User: The target is large ribosomal subunit protein bL21 from unclassified Candidatus Dependentiae.

Target sequence: MEYTEIPVFEKYALFQTGGKQYQAIPGKTVAIEKIEGEAGQELVFNEVLFRKNGENSFEIGQPFVKGAQIKASIVKQHKTAKVVVFKFKRRTKYRTKTGHRQKQTIIRITEI

Starting minibinder: SELREFVDIRISVLRRLREQGHSADEIRWIFNSFFQEIRVKAGGDEEALREAKRYFLRELERLLQ

Modelled complex:
């Protein structure tokens, strides 16, 4: 039933890991390029490119925000679904594709 | 005005992000977040919002060329 508002994020950050950049919002999950670890394991990311901690609280990295950390925990290790093309109508089946699955780690942002 | 200053601060942030090599997609994501803030800050003043939107969009276009 909850659909009424477009959220304004008071707090969020951009961080870099594995050469890729991600958006960190406290309490939300994000899929990143695989990092070794088990579900529940805590992670800390130090390459923080940008951090917003309030309406006009902006920290811009050059290239990184000094002393900033993004804290997260691993939710699960995951591989994306392959793109699969079937030619069957539930009753006839032809499968003609090879796929590529990306290994990802799903993390939940705990602190920015 | 306060709304103009609010917008100018956010344009400055976006420009600085580009200078640090952020992708156009990431700048666009932050722009969309800032746009929602501007709408709320305008507080129902439709003329002020229209002017702020026009200004903000123009600056984003310049930033991303």
């Amino acid at each position: 039933m909850e659909y009424t508002e477009i959220p304004v994020f008071e707090k969020y950050a951009l961080f870099q890991t594995g050469g890729k950049q991600y958006q960190a919002i406290p309490g939300k999950t994000v899929a990143i390029e695989k990092i070794e670890g088990e579900a529940g394991q805590e992670l800390v990311f130090n390459e923080v490119l940008f951090r917003k901690n309030g309406e006009n609280s902006f920290e811009i990295g050059q290239p990184f925000v000094k002393g900033a950390q993004i804290k997260a925990s691993i939710v699960k290790q995951h591989k994306t679904a392959k793109v699969v093309v079937f030619k069957f109508k539930r009753r006839t089946k032809y499968r003609t594709k090879t796929g590529h699955r990306q290994k990802q780690t799903i993390i939940r942002i705990t602190e920015i | 005005s306060e709304l103009r200053e609010f917008v100018d601060i956010r344009i400055s942030v976006l420009r600085r992000l580009r200078e640090q090599g952020h992708s156009a997609d990431e700048i666009r994501w932050i722009f969309n977040s800032f746009f929602q803030e501007i709408r709320v800050k305008a507080g129902g003043d439709e003329e002020a919002l229209r002017e702020a939107k026009r200004y903000f969009l123009r600056e984003l276009e310049r930033l991303l060329q």

Expert: All structures and outcomes here are computed predictions, so real binding may differ.

User: Binder L17, in helix 1, rests against target F50. What does L17E do?

Expert: It ranks far worse, and the binder gets no reliable placement. The likely problem is a negative charge pushed against a hydrophobic surface.

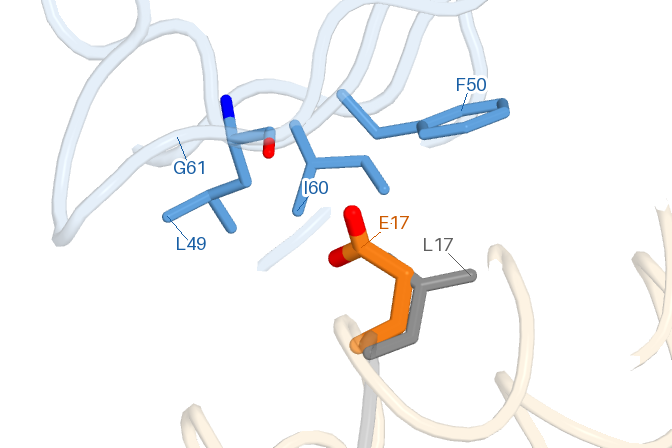
L17E overlaid on the template's pose near target F50 and I60, with the old side chain gray, the new one orange and target residues blue. The close-ups each come from a single predicted structure, whose polar contacts are dashed; some don't hold up in repeat predictions, and the text doesn't count them.

User: In helix 2, Q36 touches target I6. How about Q36Y?

Expert: The ranking hardly moves. Tyrosine meets target P7 instead, and binder V13 loses target I60, so the ring seems to add nothing overall.

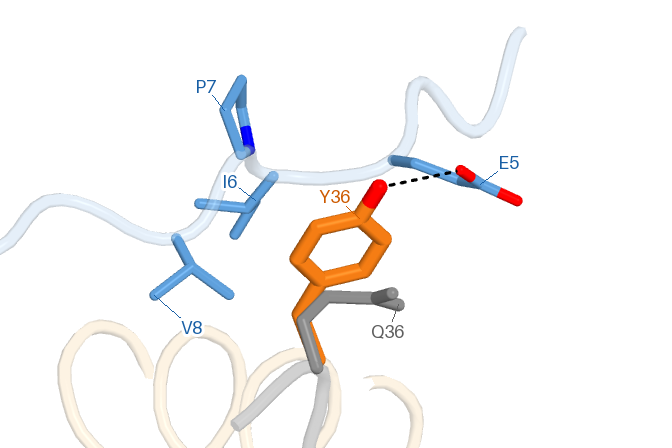
Q36Y beside target I6, P7 and V8.

User: What about I9R/H22S/K41R? Loop residue H22 contacts target L49, while I9 only grazes target N56 and F58, and K41 target E55.

Expert: This variant ranks about the same. R9 hydrogen-bonds to target N56 and R41 forms a salt bridge with target E55, but S22 gives up target L49. Gains and losses may cancel.

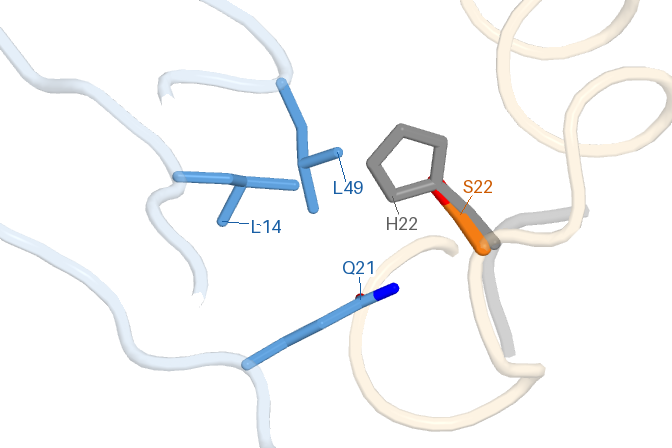
H22S near target L14, Q21 and L49.

User: And H22F alone, at that contact with target L49?

Expert: It ranks level with the start. Phenylalanine keeps target L49 and reaches target I60, but binder V13 loses that same residue, possibly an even trade.

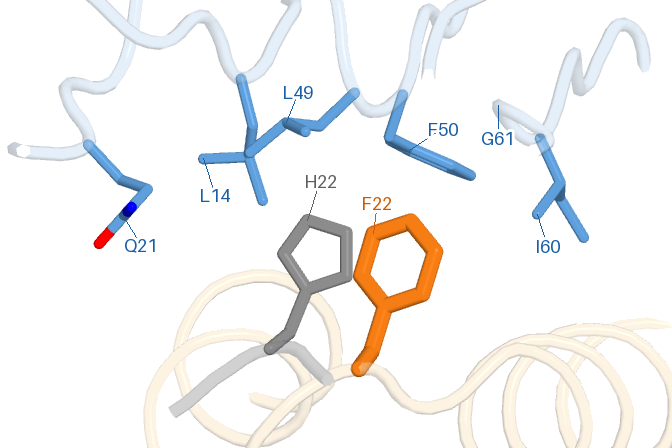
H22F with target L49, F50 and I60.

User: R10, in helix 1, hydrogen-bonds to target N56 and the backbone of target E55. What happens with R10G?

Expert: The design ranks far worse, with no dependable binding pose. Glycine removes the side chain making both bonds and may also loosen the helix.

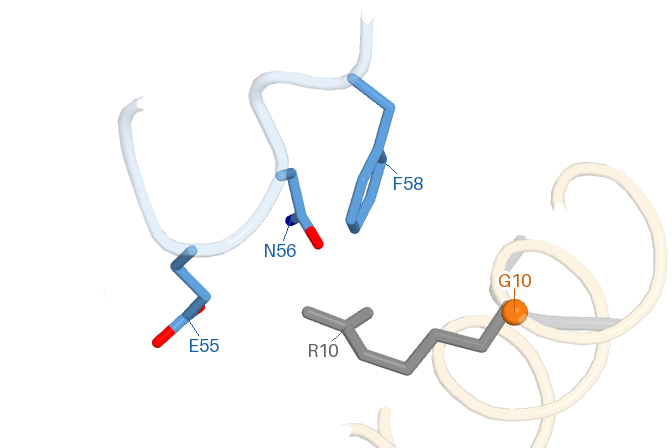
R10G overlaid on the template's pose near target E55, N56 and F58.

User: Q20, late in helix 1, lies against target Q62. How does Q20Y fare?

Expert: It ranks better and becomes the template. Tyrosine keeps target Q62 and adds target I60, probably covering more hydrophobic surface with its ring. Elsewhere, binder E26 gains target L14, while binder L17 loses target F50.

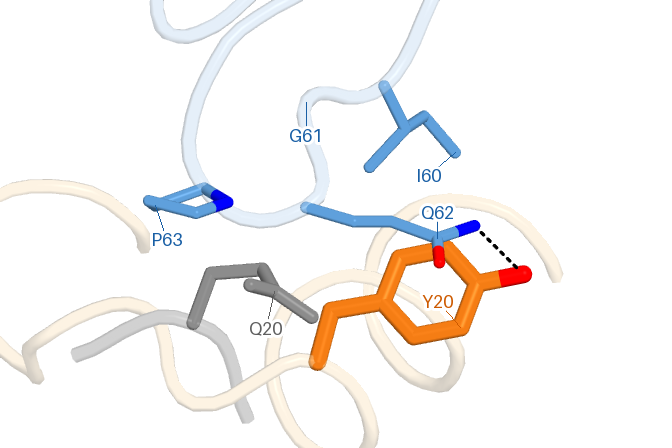
Q20Y beside target I60 and Q62.

User: S33, in helix 2, touches and hydrogen-bonds to target Y12. What of S33L?

Expert: This swap ranks better and is carried forward. Leucine loses the hydrogen bond but stays against target Y12, which now bonds to binder E37. A larger nonpolar side chain likely suits the aromatic ring.

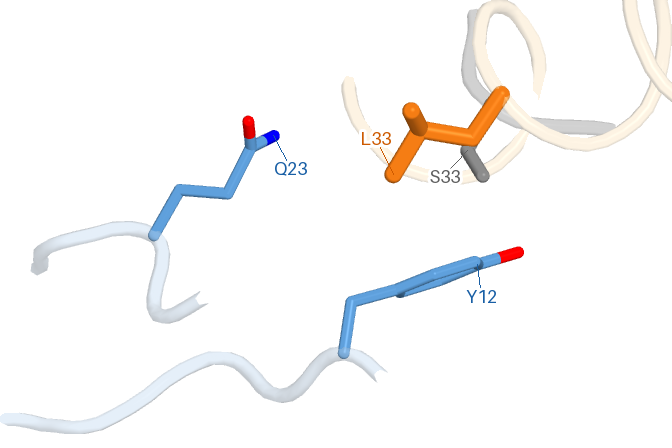
S33L with target Y12 and Q23.

User: H22 touches target L49 and bonds to the target G61 backbone. E37 engages target V8, Y12 and K52, and K41 pairs with target E55. What does H22N/E37Q/K41Y do?

Expert: It ranks far worse, and no convincing complex emerges. Losing the salt bridges to target K52 and E55 is a plausible cause, though the three swaps cannot be separated.

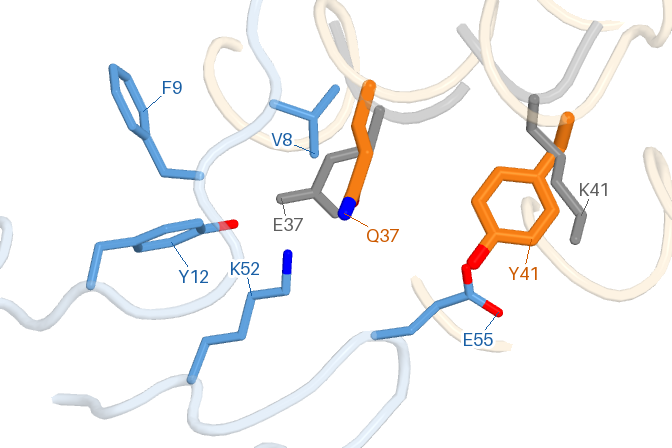
E37Q/K41Y overlaid on the template's pose near target Y12, K52 and E55.

User: I9, in helix 1, now sits against target F58. And I9V?

Expert: There is little change in rank. Valine still reaches target F58, so a smaller branched side chain appears sufficient.

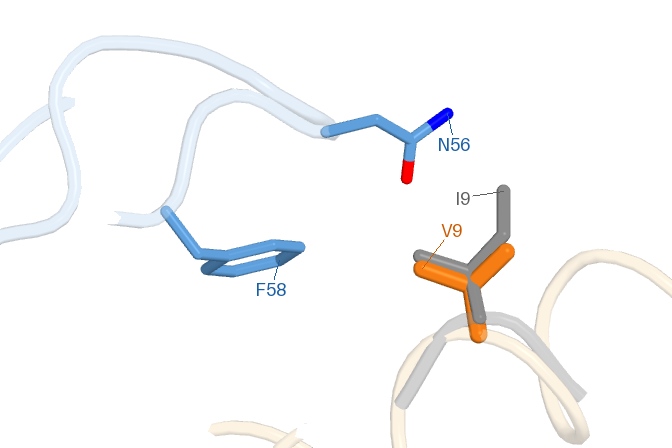
I9V near target N56 and F58.

User: E37, in helix 2, touches target V8, hydrogen-bonds to target Y12 and pairs with target K52. How about E37M?

Expert: Methionine ranks far worse, leaving the binder's position uncertain. It has the length but not the charge, which suggests that the carboxylate's polar contacts matter here.

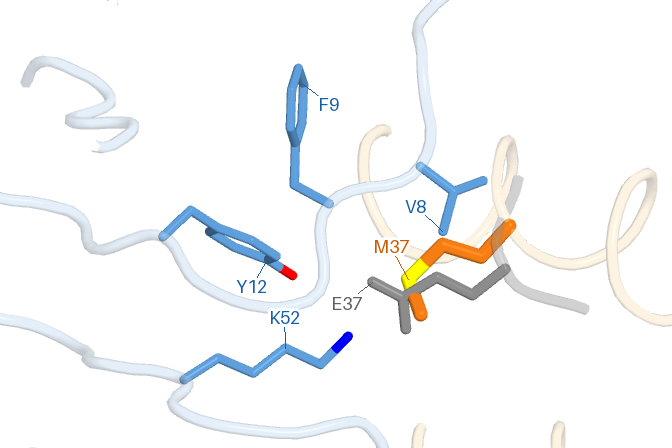
E37M with target V8, Y12 and K52.

User: F6, early in helix 1, leans on target E55. What follows from F6T?

Expert: The rank holds about steady. Threonine makes no lasting target contact, so the ring's contribution is probably small.

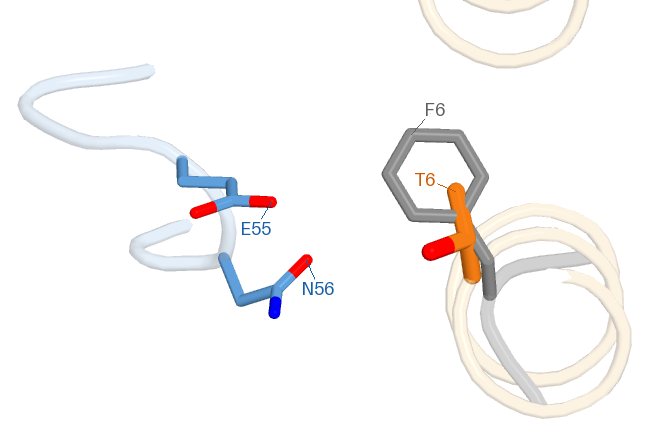
F6T near target E55 and N56.

User: Back at I9, which touches target F58, what does I9S do?

Expert: That ranks worse. Serine loses target F58, and binder E37 loses its bond to target Y12. Since valine is tolerated, serine may simply offer too little nonpolar surface.

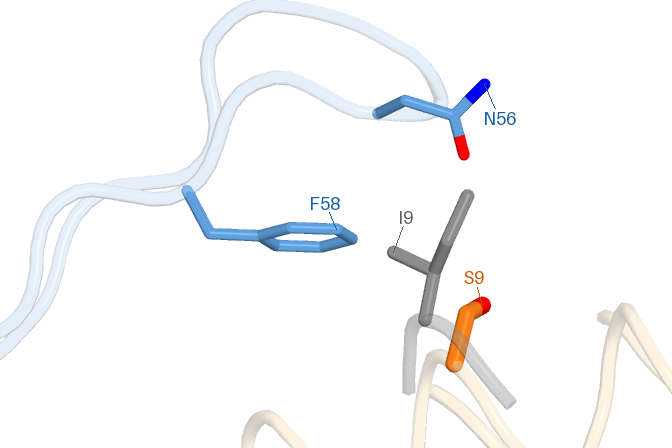
I9S near target N56 and F58.

User: L17 contacts target I60 in this template. How does L17M compare?

Expert: It ranks better and joins the template. Methionine touches both target F50 and I60, its flexible nonpolar chain apparently spanning a patch that glutamate suits poorly.

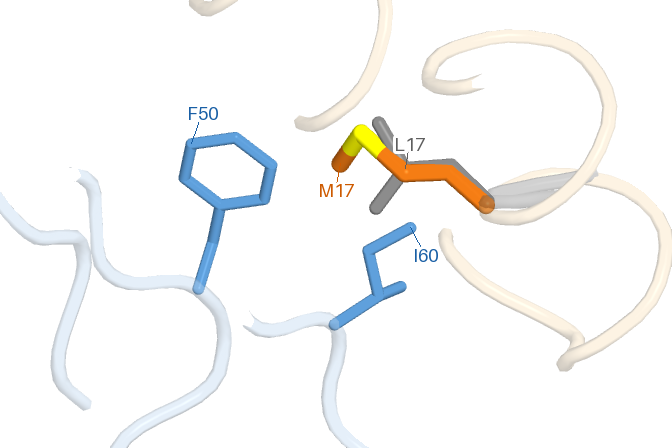
L17M with target F50 and I60.

User: F31, in helix 2, has no stable target contact. What about F31A?

Expert: The two rank about equally. Alanine also stays clear of the target, consistent with a position outside the interface.

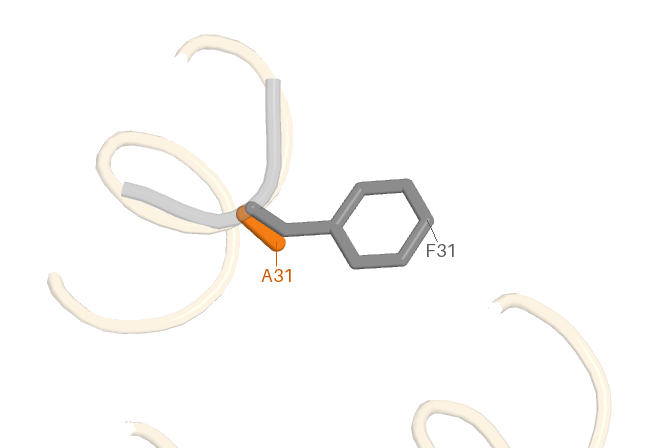
F31A, with no target residue close enough to draw.

User: L63, in helix 3, is also away from the target. And L63I?

Expert: The ranking is essentially unchanged. Isoleucine makes no contact either, and although binder K41 loses its salt bridge to target E55, there is no evident cost.

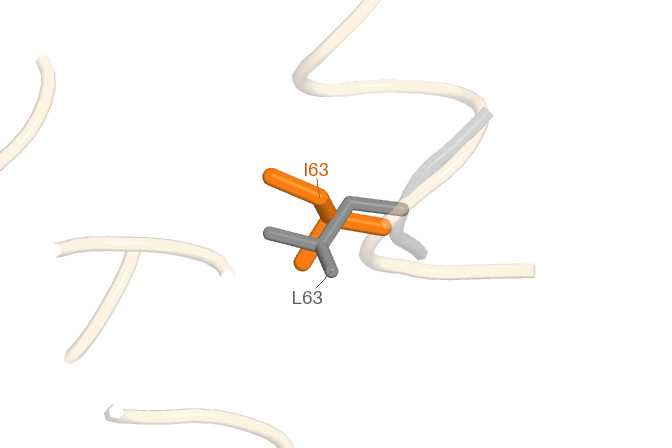
L63I, with no target residue within drawing range.

User: Y20 covers target I60 and Q62, I30 in helix 2 meets target L14 and F50, and K41 pairs with target E55. What does Y20F/I30T/K41Q give?

Expert: A variant that ranks far worse. F20 and T30 keep the same partners, Q41 loses the salt bridge, and binder V13 loses target F50. Polar threonine in a hydrophobic patch may be costly, but no swap is isolated.

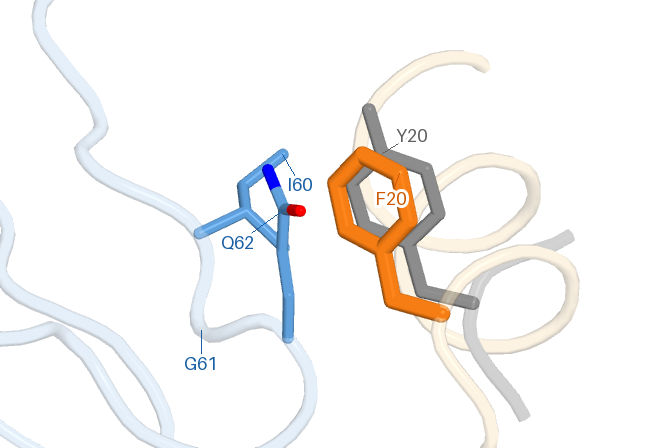
Y20F beside target I60, G61 and Q62.

User: How about Y20V/F34Y/R39G? Y20 lies on target I60 and Q62, while in helix 2, F34 meets target F50 and F58, and R39 brushes target I6.

Expert: Together they rank far worse, without a trustworthy pose. The lost ring at 20, a buried hydroxyl at 34 or glycine within a helix could each contribute.

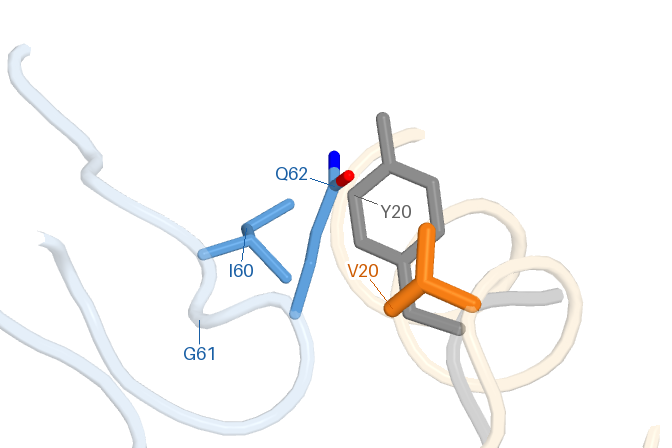
Y20V beside target I60, G61 and Q62.

User: E26, in helix 2, skims target L14, Q21 and L49, I30 contacts target L14 and F50, and L63 is off the interface. What does E26L/I30V/L63I do?

Expert: The combination ranks better and becomes the template. L26 settles against target L49, V30 retains only target F50, I63 stays remote, and binder H22 gains target P63. Replacing a charge with leucine beside a nonpolar residue may help. L63I alone changes little, which points toward the other two swaps without distinguishing them.

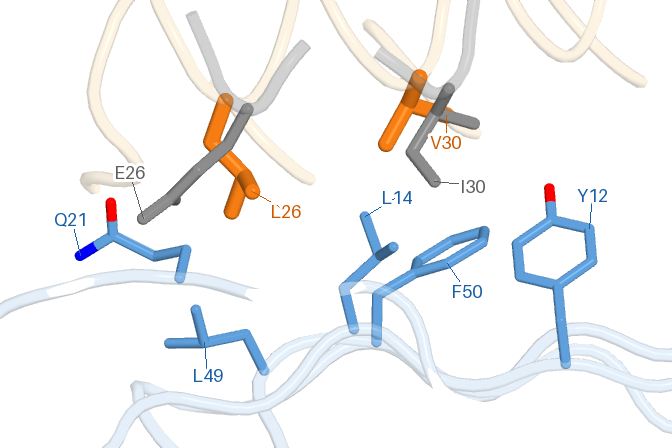
E26L/I30V with target L14, L49 and F50.

User: Which design ranks best overall?

Expert: The one carrying L17M/Q20Y/E26L/I30V/S33L/L63I, which ranks far better than the start and has a confidently predicted interface.

Its sequence: SELREFVDIRISVLRRMREYGHSADLIRWVFNLFFQEIRVKAGGDEEALREAKRYFLRELERILQ

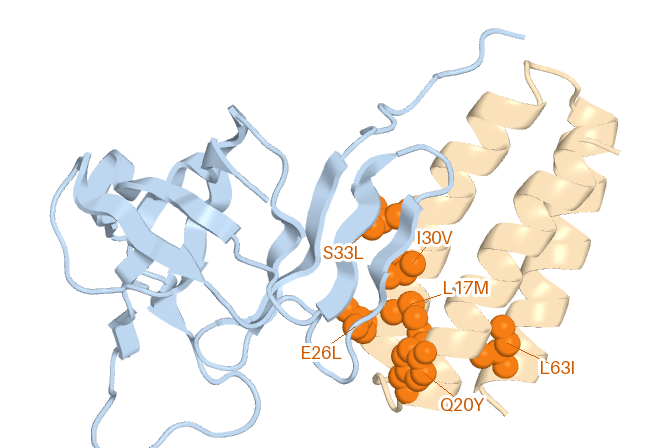
The whole complex, with the target pale blue, the binder pale orange and side chains that differ from the start as orange spheres.

User: What does this target want from a binder?

Expert: The predictions favor two helices presenting a nonpolar face to target L49, F50, F58 and I60. Binder V13, M17, V30 and F34 form its center, with methionine preferred to leucine at 17. Around it, they favor tyrosine at 20 over target I60 and Q62, leucine at 33 against target Y12, and possibly leucine at 26. Binder W29 covers target L14 and Q21 through Q23, though no variant tests it.

Two charged binder residues appear to anchor this face: R10, bonding to target N56 and the E55 backbone, and E37, pairing with target K52. Binder positions 6, 22, 31, 36 and 63 tolerate the single swaps tried, and valine serves as well as isoleucine at 9.

The predictions disfavor a negative charge at 17, serine at 9, and removing either anchor. Threonine at 30, tyrosine at 34 and valine at 20 also call for caution, although that evidence comes only from combined swaps.